A helical lysine, with a long hydrocarbon stem and a charged tip, stands out in this site on the TrmE-type G domain of the tRNA modification GTPase MnmE from Nitratiruptor sp. The binder is a 117-residue nanobody. All structures and binding outcomes here are computed, not measured.

Target sequence: GFKVAIIGKPNTGKSSLLNALLDYERAIVSDIAGTTRDTIEESVRIGTHLVRFVDTAGIREAHDTIEKIGIERSIQAIEESDIVIAMFDASKPLDAEDKKILELIESYKDQKEFIVVANKVDKGKHLDLSDFDALYMSVKKEITPLTQKLQKLLD

Starting binder: QLQLVESGGGLVQAGGSMRLSCAASGSVSKYVMGWHRQAPGKQRELVAAIFYRAKSYDDSVKGRFTISRDNTKNTVYLQMNSLKVEDTAVYYCARQDNEDSDIPDYWGQGTQVTVSS

Backbone model:
């Protein structure tokens, strides 16, 4: 299967996105030989492809506490993954934490596949990420643009 | 040291358009480049910023202003459309080298934009 990382500063909706993706089409144990329960709980079916999320504990911890981006942890997640989802809050201006994520994207753009998500568009649009071919969405309302893009990349 | 020189300002009628340019004596790539403005009696405020492929706008100008840059010419632009009288200000180009700060390290001298009704 494919490995997916979700990166972004705290409060961009990473945990919400992870939960929405895991609920999309859950993987089942009988389809995956030699797999633990934890691996299944971190996996989703996108079309005919099995997708596993890396560092899901880190994504959930950021939801529960206000922490700055762990650059080394983000780098490890990027290097472990096949596809990186980079989350931004479209409703707020660019800040120092966003700049760190943008620098990671540029550093790894030739080595990894990036999907840029501009979340919270229902609260306003301060960021223009059109040059990334970004998905503008509200994760709490829908994730279809992302699941469709993931399926196309994997096919 | 880095020099930033703004040009393109002047008098324009409300509803009109104007393009500002900022010529830099050094690189504009890999740095946060921004346009700020200061209206009479007001504090200088960020209007637009660009960092790599990301752009950010103040609420008062989104949908009307577009920041862009040409890395080969070391030039940053601000395309201003649907101008309003309240857009009257001195516009400054700025470069921020430290991404952990929100304070620019270099400023231009400014160019006056006056929007008449």
């Amino acid at each position: 299967g494919f490995k997916v990382a979700i990166i972004g500063k705290p409060n961009t909706g990473k945990s919400s996105l992870l939960n929405a993706l895991l609920d999309y089409e859950r993987a089942i144990v009988s389809d995956i030989a030699g797999t633990t329960r934890d691996t299944i709980e971190e996996s989703v079916r996108i079309g005919t492809h099995l997708v596993r999320f890396v560092d899901t504990a880190g994504i959930r911890e950021a939801h529960d506490t206000i922490e700055k981006i762990g650059i080394e942890r983000s780098i490890q997640a990027i290097e472990e993954s096949d596809i990186v989802i980079a989350m931004f809050d479209a409703s707020k201006p660019l800040d120092a934490e966003d700049k760190k994520i943008l620098e990671l994207i540029e550093s790894y753009k030739d080595q990894k596949e990036f999907i840029v998500v501009a979340n919270k568009v229902d609260k306003g649009k301060h960021l223009d990420l059109s040059d990334f071919d970004a998905l503008y969405m509200s994760v709490k309302k829908e994730i279809t643009p992302l699941t469709q893009k993931l399926q196309k990349l994997l096919d | 040291q880095l020099q930033l020189v703004e040009s393109g300002g002047g008098l324009v009628q409300a509803g009109g358009s104007m393009r500002l340019s900022c010529a830099a004596s050094g690189s504009v790539s890999k740095y946060v480049m921004g346009w700020h403005r200061q209206a009479p009696g007001k504090q200088r405020e960020l209007v637009a910023a660009i960092f790599y492929r990301a752009k950010s706008y103040d609420d008062s100008v989104k949908g009307r202003f577009t920041i862009s840059r040409d890395n080969t010419k070391n030039t940053v632009y601000l395309q201003m459309n649907s101008l309003k009288v309240e857009d009257t200000a001195v516009y400054y180009c700025a470069r921020q080298d430290n991404e952990d700060s929100d304070i620019p390290d270099y400023w231009g001298q400014g160019t006056q934009v006056t929007v008449s009704s």

Numbering is sequential along each chain, with no antibody scheme. The lysine, target K99, initially meets binder V32, F51, Q96, E99 and D102, while CDR2 runs alongside the target loop carrying H126 and D128. Each round mutates the template, meaning the best binder so far.

## Round 1: positions 28 and 102

Problem: How does V to I at position 28, with D to N at position 102, look for binding?

Solution: Somewhat poor; predicted binding slips slightly. Neither residue at CDR1 position 28 steadily touches the target. In CDR3, neutral asparagine gives up the salt bridge to target K99, a plausible cost, though the mutations are not tested separately.

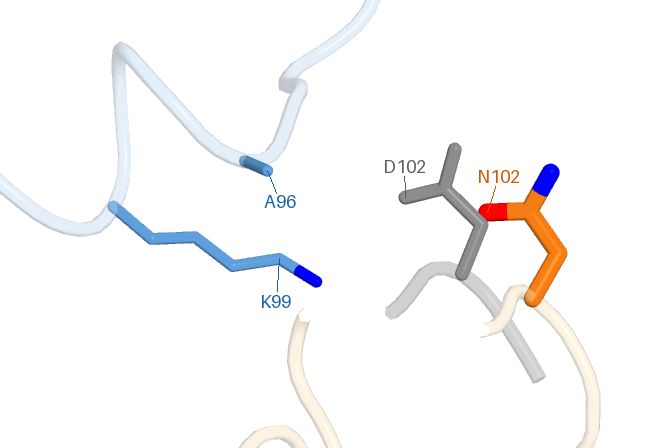
D to N at position 102 near target A96 and K99, with the old side chain gray, the new one orange and target residues blue. Only one of the repeated predictions is pictured each time, with dashes for its possible hydrogen bonds; the text counts only contacts that most of the models share.

## Round 2: position 51

Problem: Say we engineer F to L at position 51. Gain, loss, or no real change?

Solution: A predicted loss. This CDR2 residue still touches target K99 and L102, but binder Q96 and D102 lose their polar links to that lysine. The broader ring may help hold it in place.

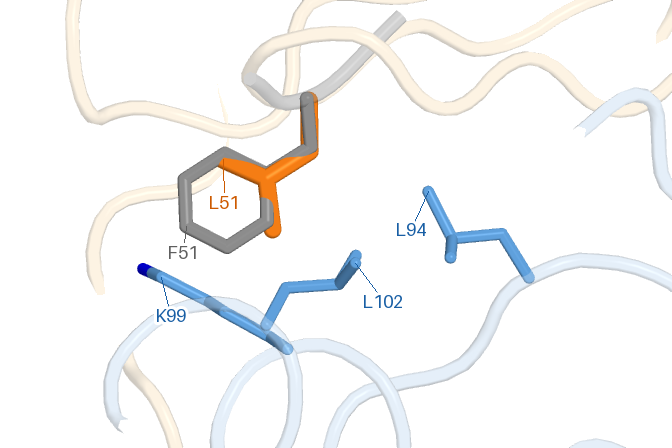
F to L at position 51, with target L94, K99 and L102.

## Round 3: positions 28 and 52

Problem: Does V to I at position 28, with Y to L at position 52, undermine the template?

Solution: No, it keeps pace in the prediction, and the template stays. Position 28 still makes no lasting contact. In CDR2, leucine preserves tyrosine's contacts with target E103 and E106 and touches L102, so the ring seems dispensable.

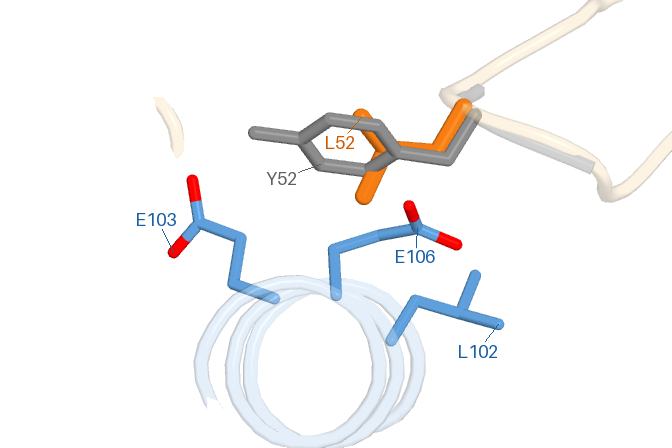
Y to L at position 52, with target L102, E103 and E106.

## Round 4: position 99

Problem: How does E to Y at position 99 look for binding?

Solution: Promising: predicted binding improves, and this becomes the template. The CDR3 glutamate lies against target K99 but near the like-charged E103. Tyrosine rests against target K99, K100 and E103 and hydrogen-bonds to E103, which may outweigh the loss of binder D102's salt bridge.

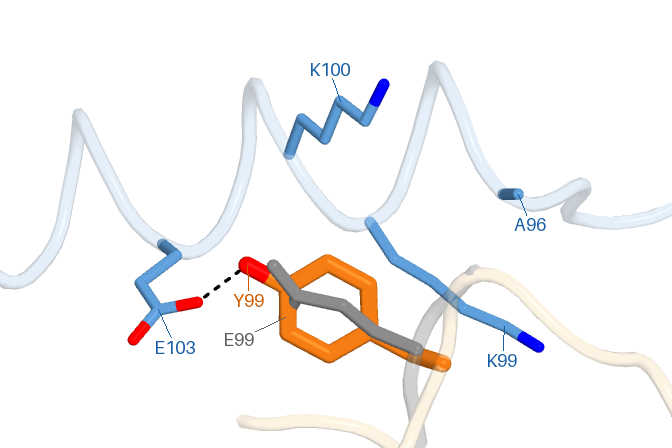
E to Y at position 99, with target A96, K99, K100 and E103.

## Round 5: position 57

Problem: Say we introduce Y to Q at position 57. Gain, loss, or no real change?

Solution: A computed loss. Both CDR2 residues bond to target H126 through their backbone, so local contacts do not explain it. Elsewhere, binder S56 loses its hydrogen bond to target L94, and binder D100 its salt bridge to target K100.

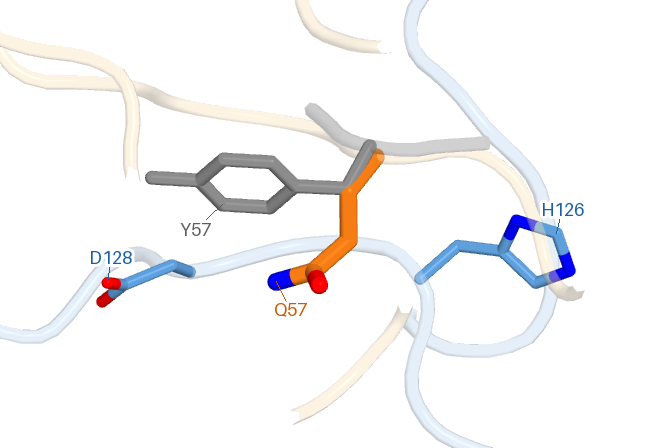
Y to Q at position 57, with target H126 and D128.

## Round 6: positions 32 and 52

Problem: Does V to I at position 32, with Y to L at position 52, undermine the template?

Solution: No, it builds on it in the prediction, and both mutations carry forward. The larger isoleucine in CDR1 reaches target D95 as well as K99. Leucine keeps target L102 and E106 but releases E103, while binder L46 and A49 settle against target P93 and L94. Better packing is a likely reason, though neither mutation earns sole credit.

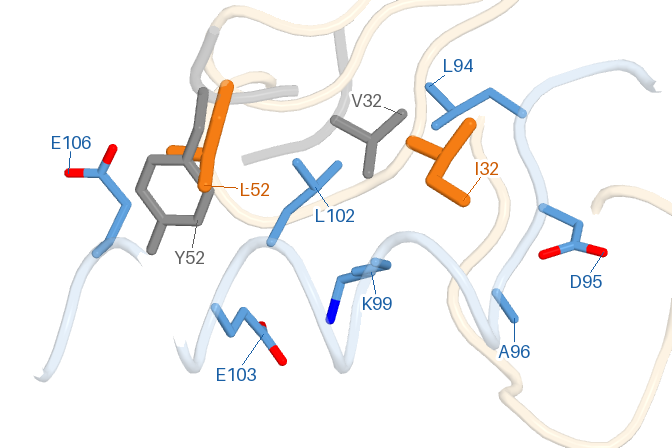
Y to L at position 52 and V to I at position 32, with target D95, K99, L102, E103 and E106.

## Round 7: position 54

Problem: How does A to L at position 54 look for binding?

Solution: Very poor; predicted binding deteriorates sharply, and no reliable bound arrangement emerges. Alanine's methyl group in CDR2 sits against target L102, probably in a space too tight for leucine.

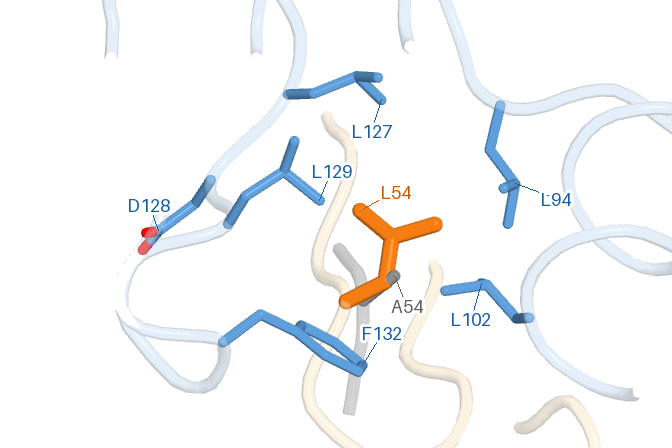
A to L at position 54, with target L94, L102, L127, L129 and F132.

## Round 8: position 53

Problem: Say we engineer R to Y at position 53. Gain, loss, or no real change?

Solution: No real change is predicted. This CDR2 position loses its salt bridge to target E106 and hydrogen bond to D131, but still leans on D131 and F132. That packing may suffice.

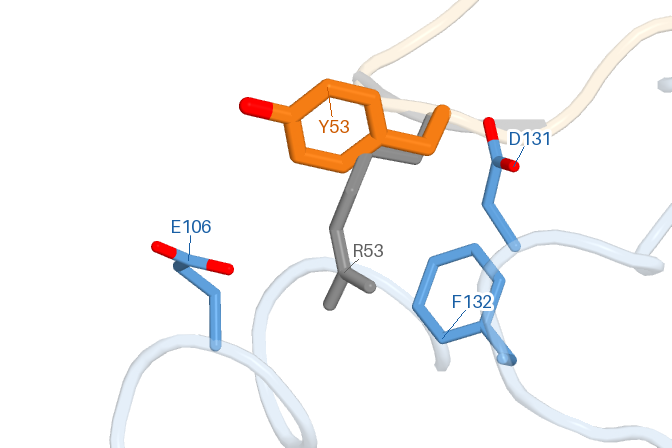
R to Y at position 53, with target E106, D131 and F132.

## Round 9: position 32

Problem: Does I to W at position 32 undermine the template?

Solution: Yes, modelled binding weakens. Tryptophan keeps target K99 but loses D95, and binder L46, A49 and S56 lose packing along target P93 and L94. The bulky ring may shift the binder against this loop.

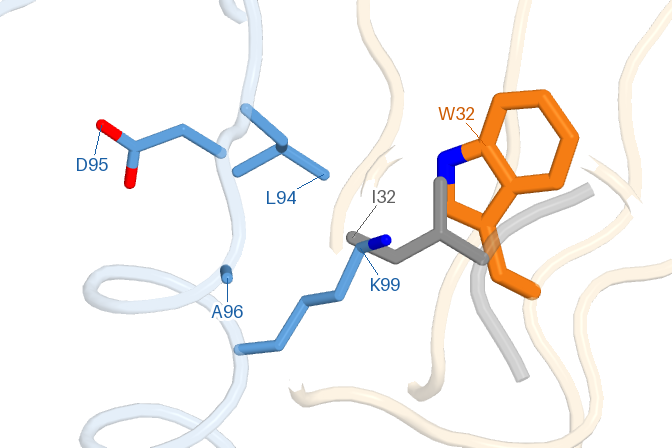
I to W at position 32, with target L94, D95, A96 and K99.

## Round 10: positions 50 and 52

Problem: How does I to W at position 50, with L to F at position 52, look for binding?

Solution: Very poor; predicted binding falls steeply. In CDR2, isoleucine grazes target L94, whereas tryptophan finds no stable contact. Phenylalanine adds target E103, but other contacts with target P93, L94 and D95 disappear. Since position 52 has already accommodated a ring, tryptophan is the likelier, though unproven, cause.

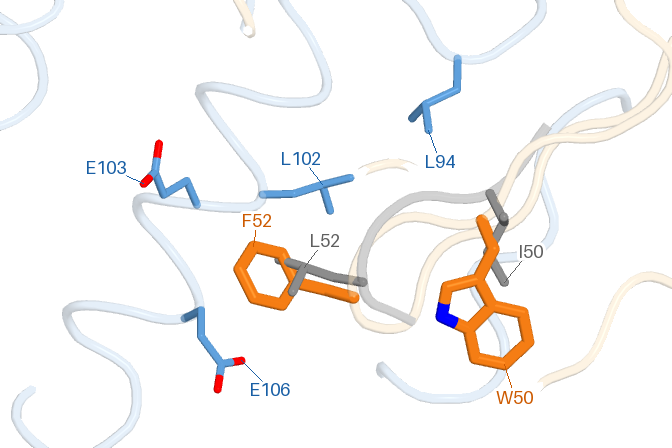
L to F at position 52 and I to W at position 50, with target L94, L102, E103 and E106.

## Round 11: positions 50 and 54

Problem: Say we combine I to Y at position 50 with A to H at position 54. Gain, loss, or no real change?

Solution: A large predicted loss, with no trustworthy placement of the binder. Rings replace smaller side chains beside target L94 and L102. Crowding would fit rounds 7 and 10, but either mutation could be responsible.

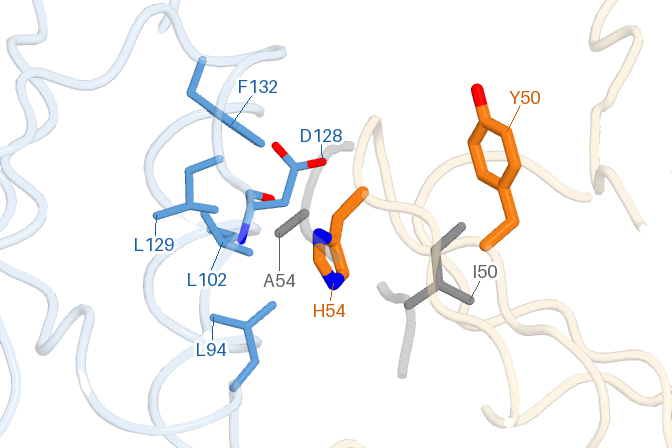
A to H at position 54 and I to Y at position 50, with target L94, L102, D128, L129 and F132.

## Round 12: position 53

Problem: Does R to V at position 53 undermine the template?

Solution: No, computed binding keeps pace. Like tyrosine, valine drops arginine's polar bonds yet still touches target D131 and F132, again suggesting that the salt bridge is optional.

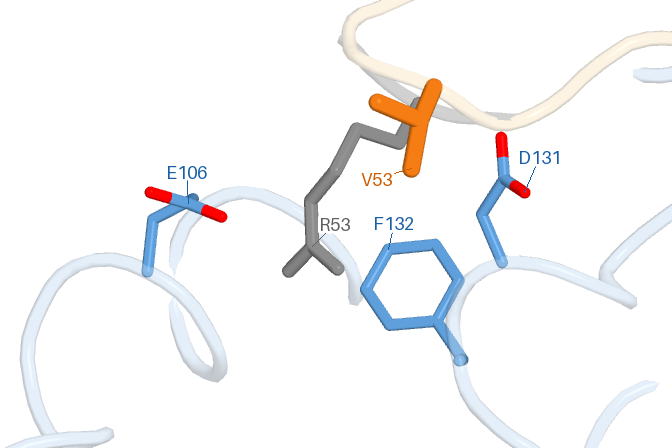
R to V at position 53, with target E106, D131 and F132.

## Round 13: position 55

Problem: How does K to T at position 55 look for binding?

Solution: Unremarkable, with predicted binding about the same. This CDR2 residue bonds to target D128 backbone to backbone, which threonine also manages.

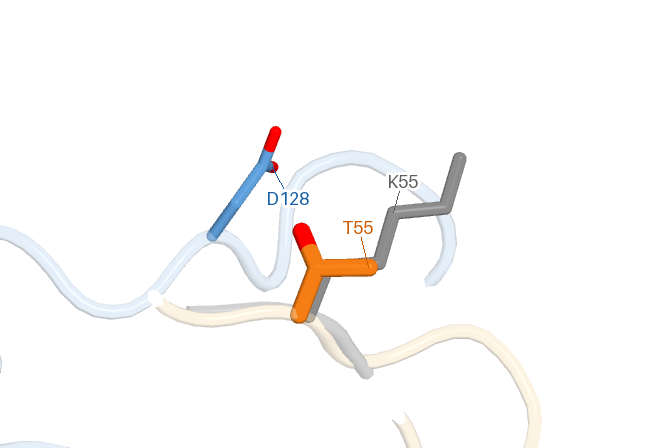
K to T at position 55, with target D128.

## Round 14: position 99

Problem: Say we engineer Y to D at position 99. Gain, loss, or no real change?

Solution: A predicted gain, and aspartate joins the template. Tyrosine's packing on target K99 and K100, and its hydrogen bond, by now to K99, give way to a salt bridge with K99. Aspartate sits near target E103 just as glutamate does, so its advantage may be a shorter chain that better positions the charge for the lysine.

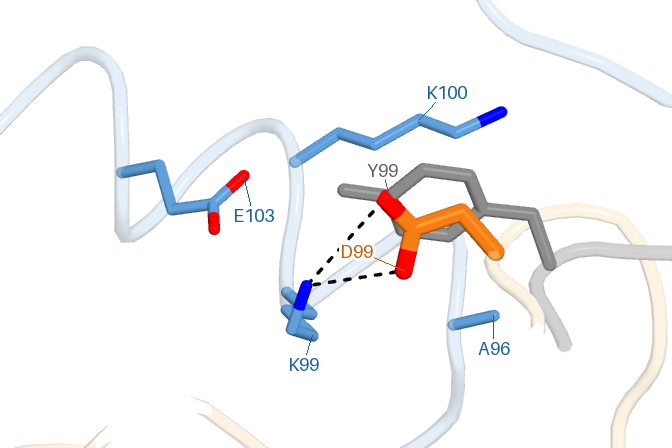
Y to D at position 99, with target A96, K99, K100 and E103.

## Round 15: position 55

Problem: Does K to T at position 55 undermine the updated template?

Solution: No, predicted binding holds level, and lysine stays. The main-chain bond to target D128 again survives the swap.

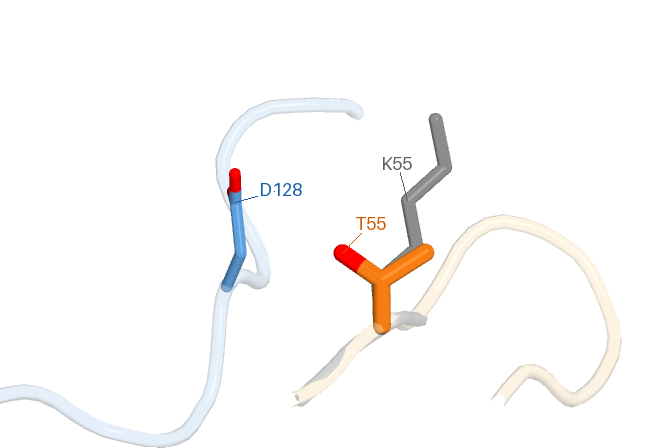
K to T at position 55, beside target D128.

## Round 16: positions 52 and 56

Problem: How does L to K at position 52, with S to T at position 56, look for binding?

Solution: Very poor; modelled binding deteriorates greatly. Lysine touches target E106 instead of L102, which also loses contact with binder A54. In the same CDR, threonine retains serine's hydrogen bond to target L94 but no longer packs against L94 or L127. Lost hydrophobic contact from either mutation could explain this.

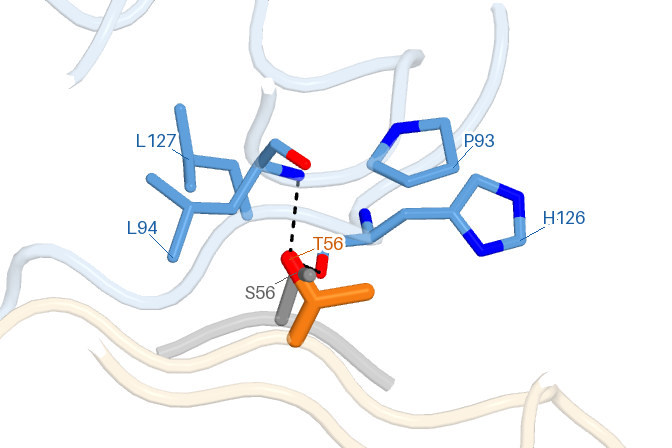
S to T at position 56, with target P93, L94, H126 and L127.

## Round 17: position 51

Problem: Say we introduce F to Y at position 51. Gain, loss, or no real change?

Solution: No real change in the prediction. The ring still covers target K99, L102 and E103. Its new hydroxyl bonds to E103, perhaps offset by the cost of shedding water.

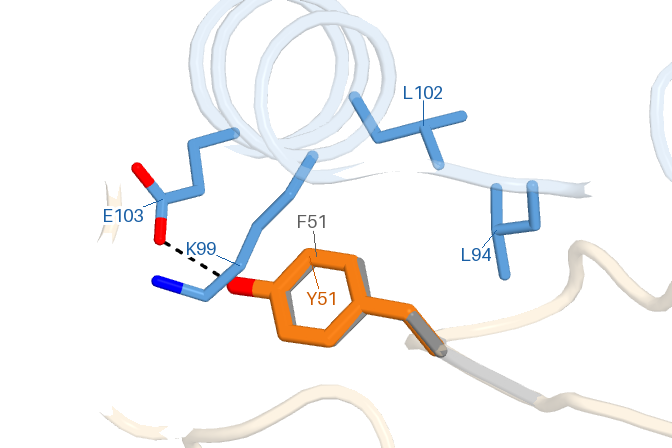
F to Y at position 51, with target L94, K99, L102 and E103.

## Round 18: positions 49 and 57

Problem: Does A to M at position 49, with Y to W at position 57, undermine the template?

Solution: Yes, predicted binding dips slightly. Methionine in CDR2 reaches target P93 as well as L94. Tryptophan keeps the backbone bonds and spreads over target H126, L127 and D128. These added contacts leave the dip unexplained.

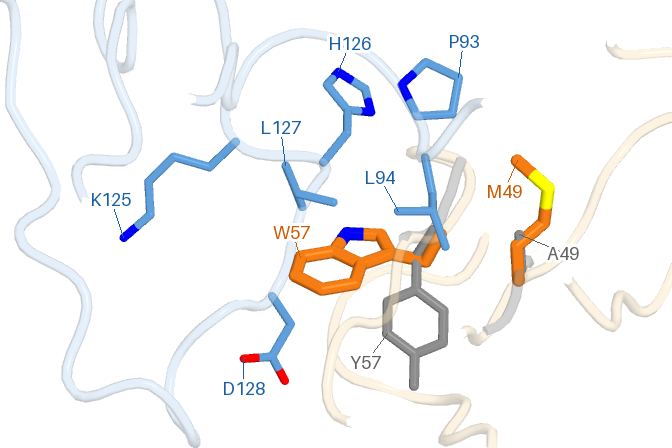
Y to W at position 57 and A to M at position 49, with target P93, L94, H126, L127 and D128.

## Round 19: position 57

Problem: How does Y to S at position 57 look for binding?

Solution: Unremarkable, with computed binding essentially unchanged. Serine keeps the backbone-to-backbone bond with target H126, though the other bond to it goes. The ring appears unnecessary, so its removal alone cannot explain glutamine's result.

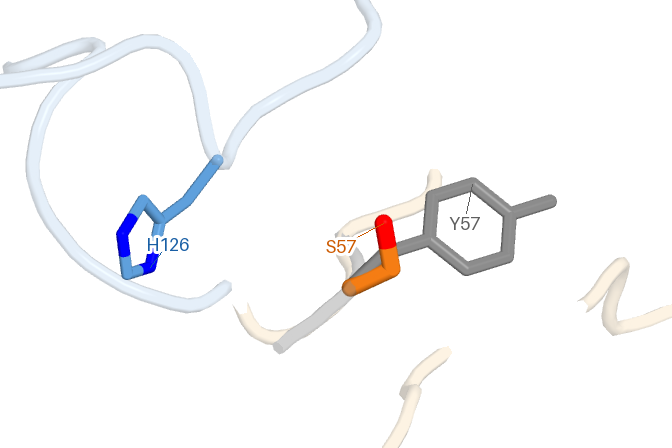
Y to S at position 57, with target H126.

## What the target wants

The best design is the template from round 14, predicted to bind far better than the start, with a confidently modelled interface. It carries V to I at position 32, Y to L at position 52 and E to D at position 99.

Final binder: QLQLVESGGGLVQAGGSMRLSCAASGSVSKYIMGWHRQAPGKQRELVAAIFLRAKSYDDSVKGRFTISRDNTKNTVYLQMNSLKVEDTAVYYCARQDNDDSDIPDYWGQGTQVTVSS

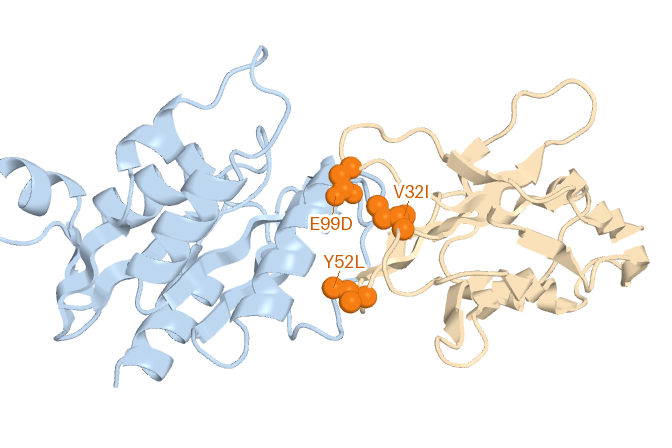
The final complex, with the target pale blue, the binder pale orange and side chains that differ from the start as orange spheres.

Around target K99, the predictions favor a medium aliphatic side chain at binder position 32, an aromatic ring at 51 and aspartate at 99, with binder D100 paired to target K100. Against target L102, they favor leucine at binder position 52 and a small alanine at 54. The best design also keeps binder A49 and S56 against target L94.

Binder positions 55 and 57 hold target D128 and H126 through the backbone and tolerate threonine and serine respectively, while 53 accepts arginine, tyrosine or valine. The predictions argue against bulk at 54, tryptophan at 32, leucine at 51 and glutamine at 57. On the less certain evidence of paired mutations, they also disfavor large rings at 50, and lysine at 52 together with threonine at 56.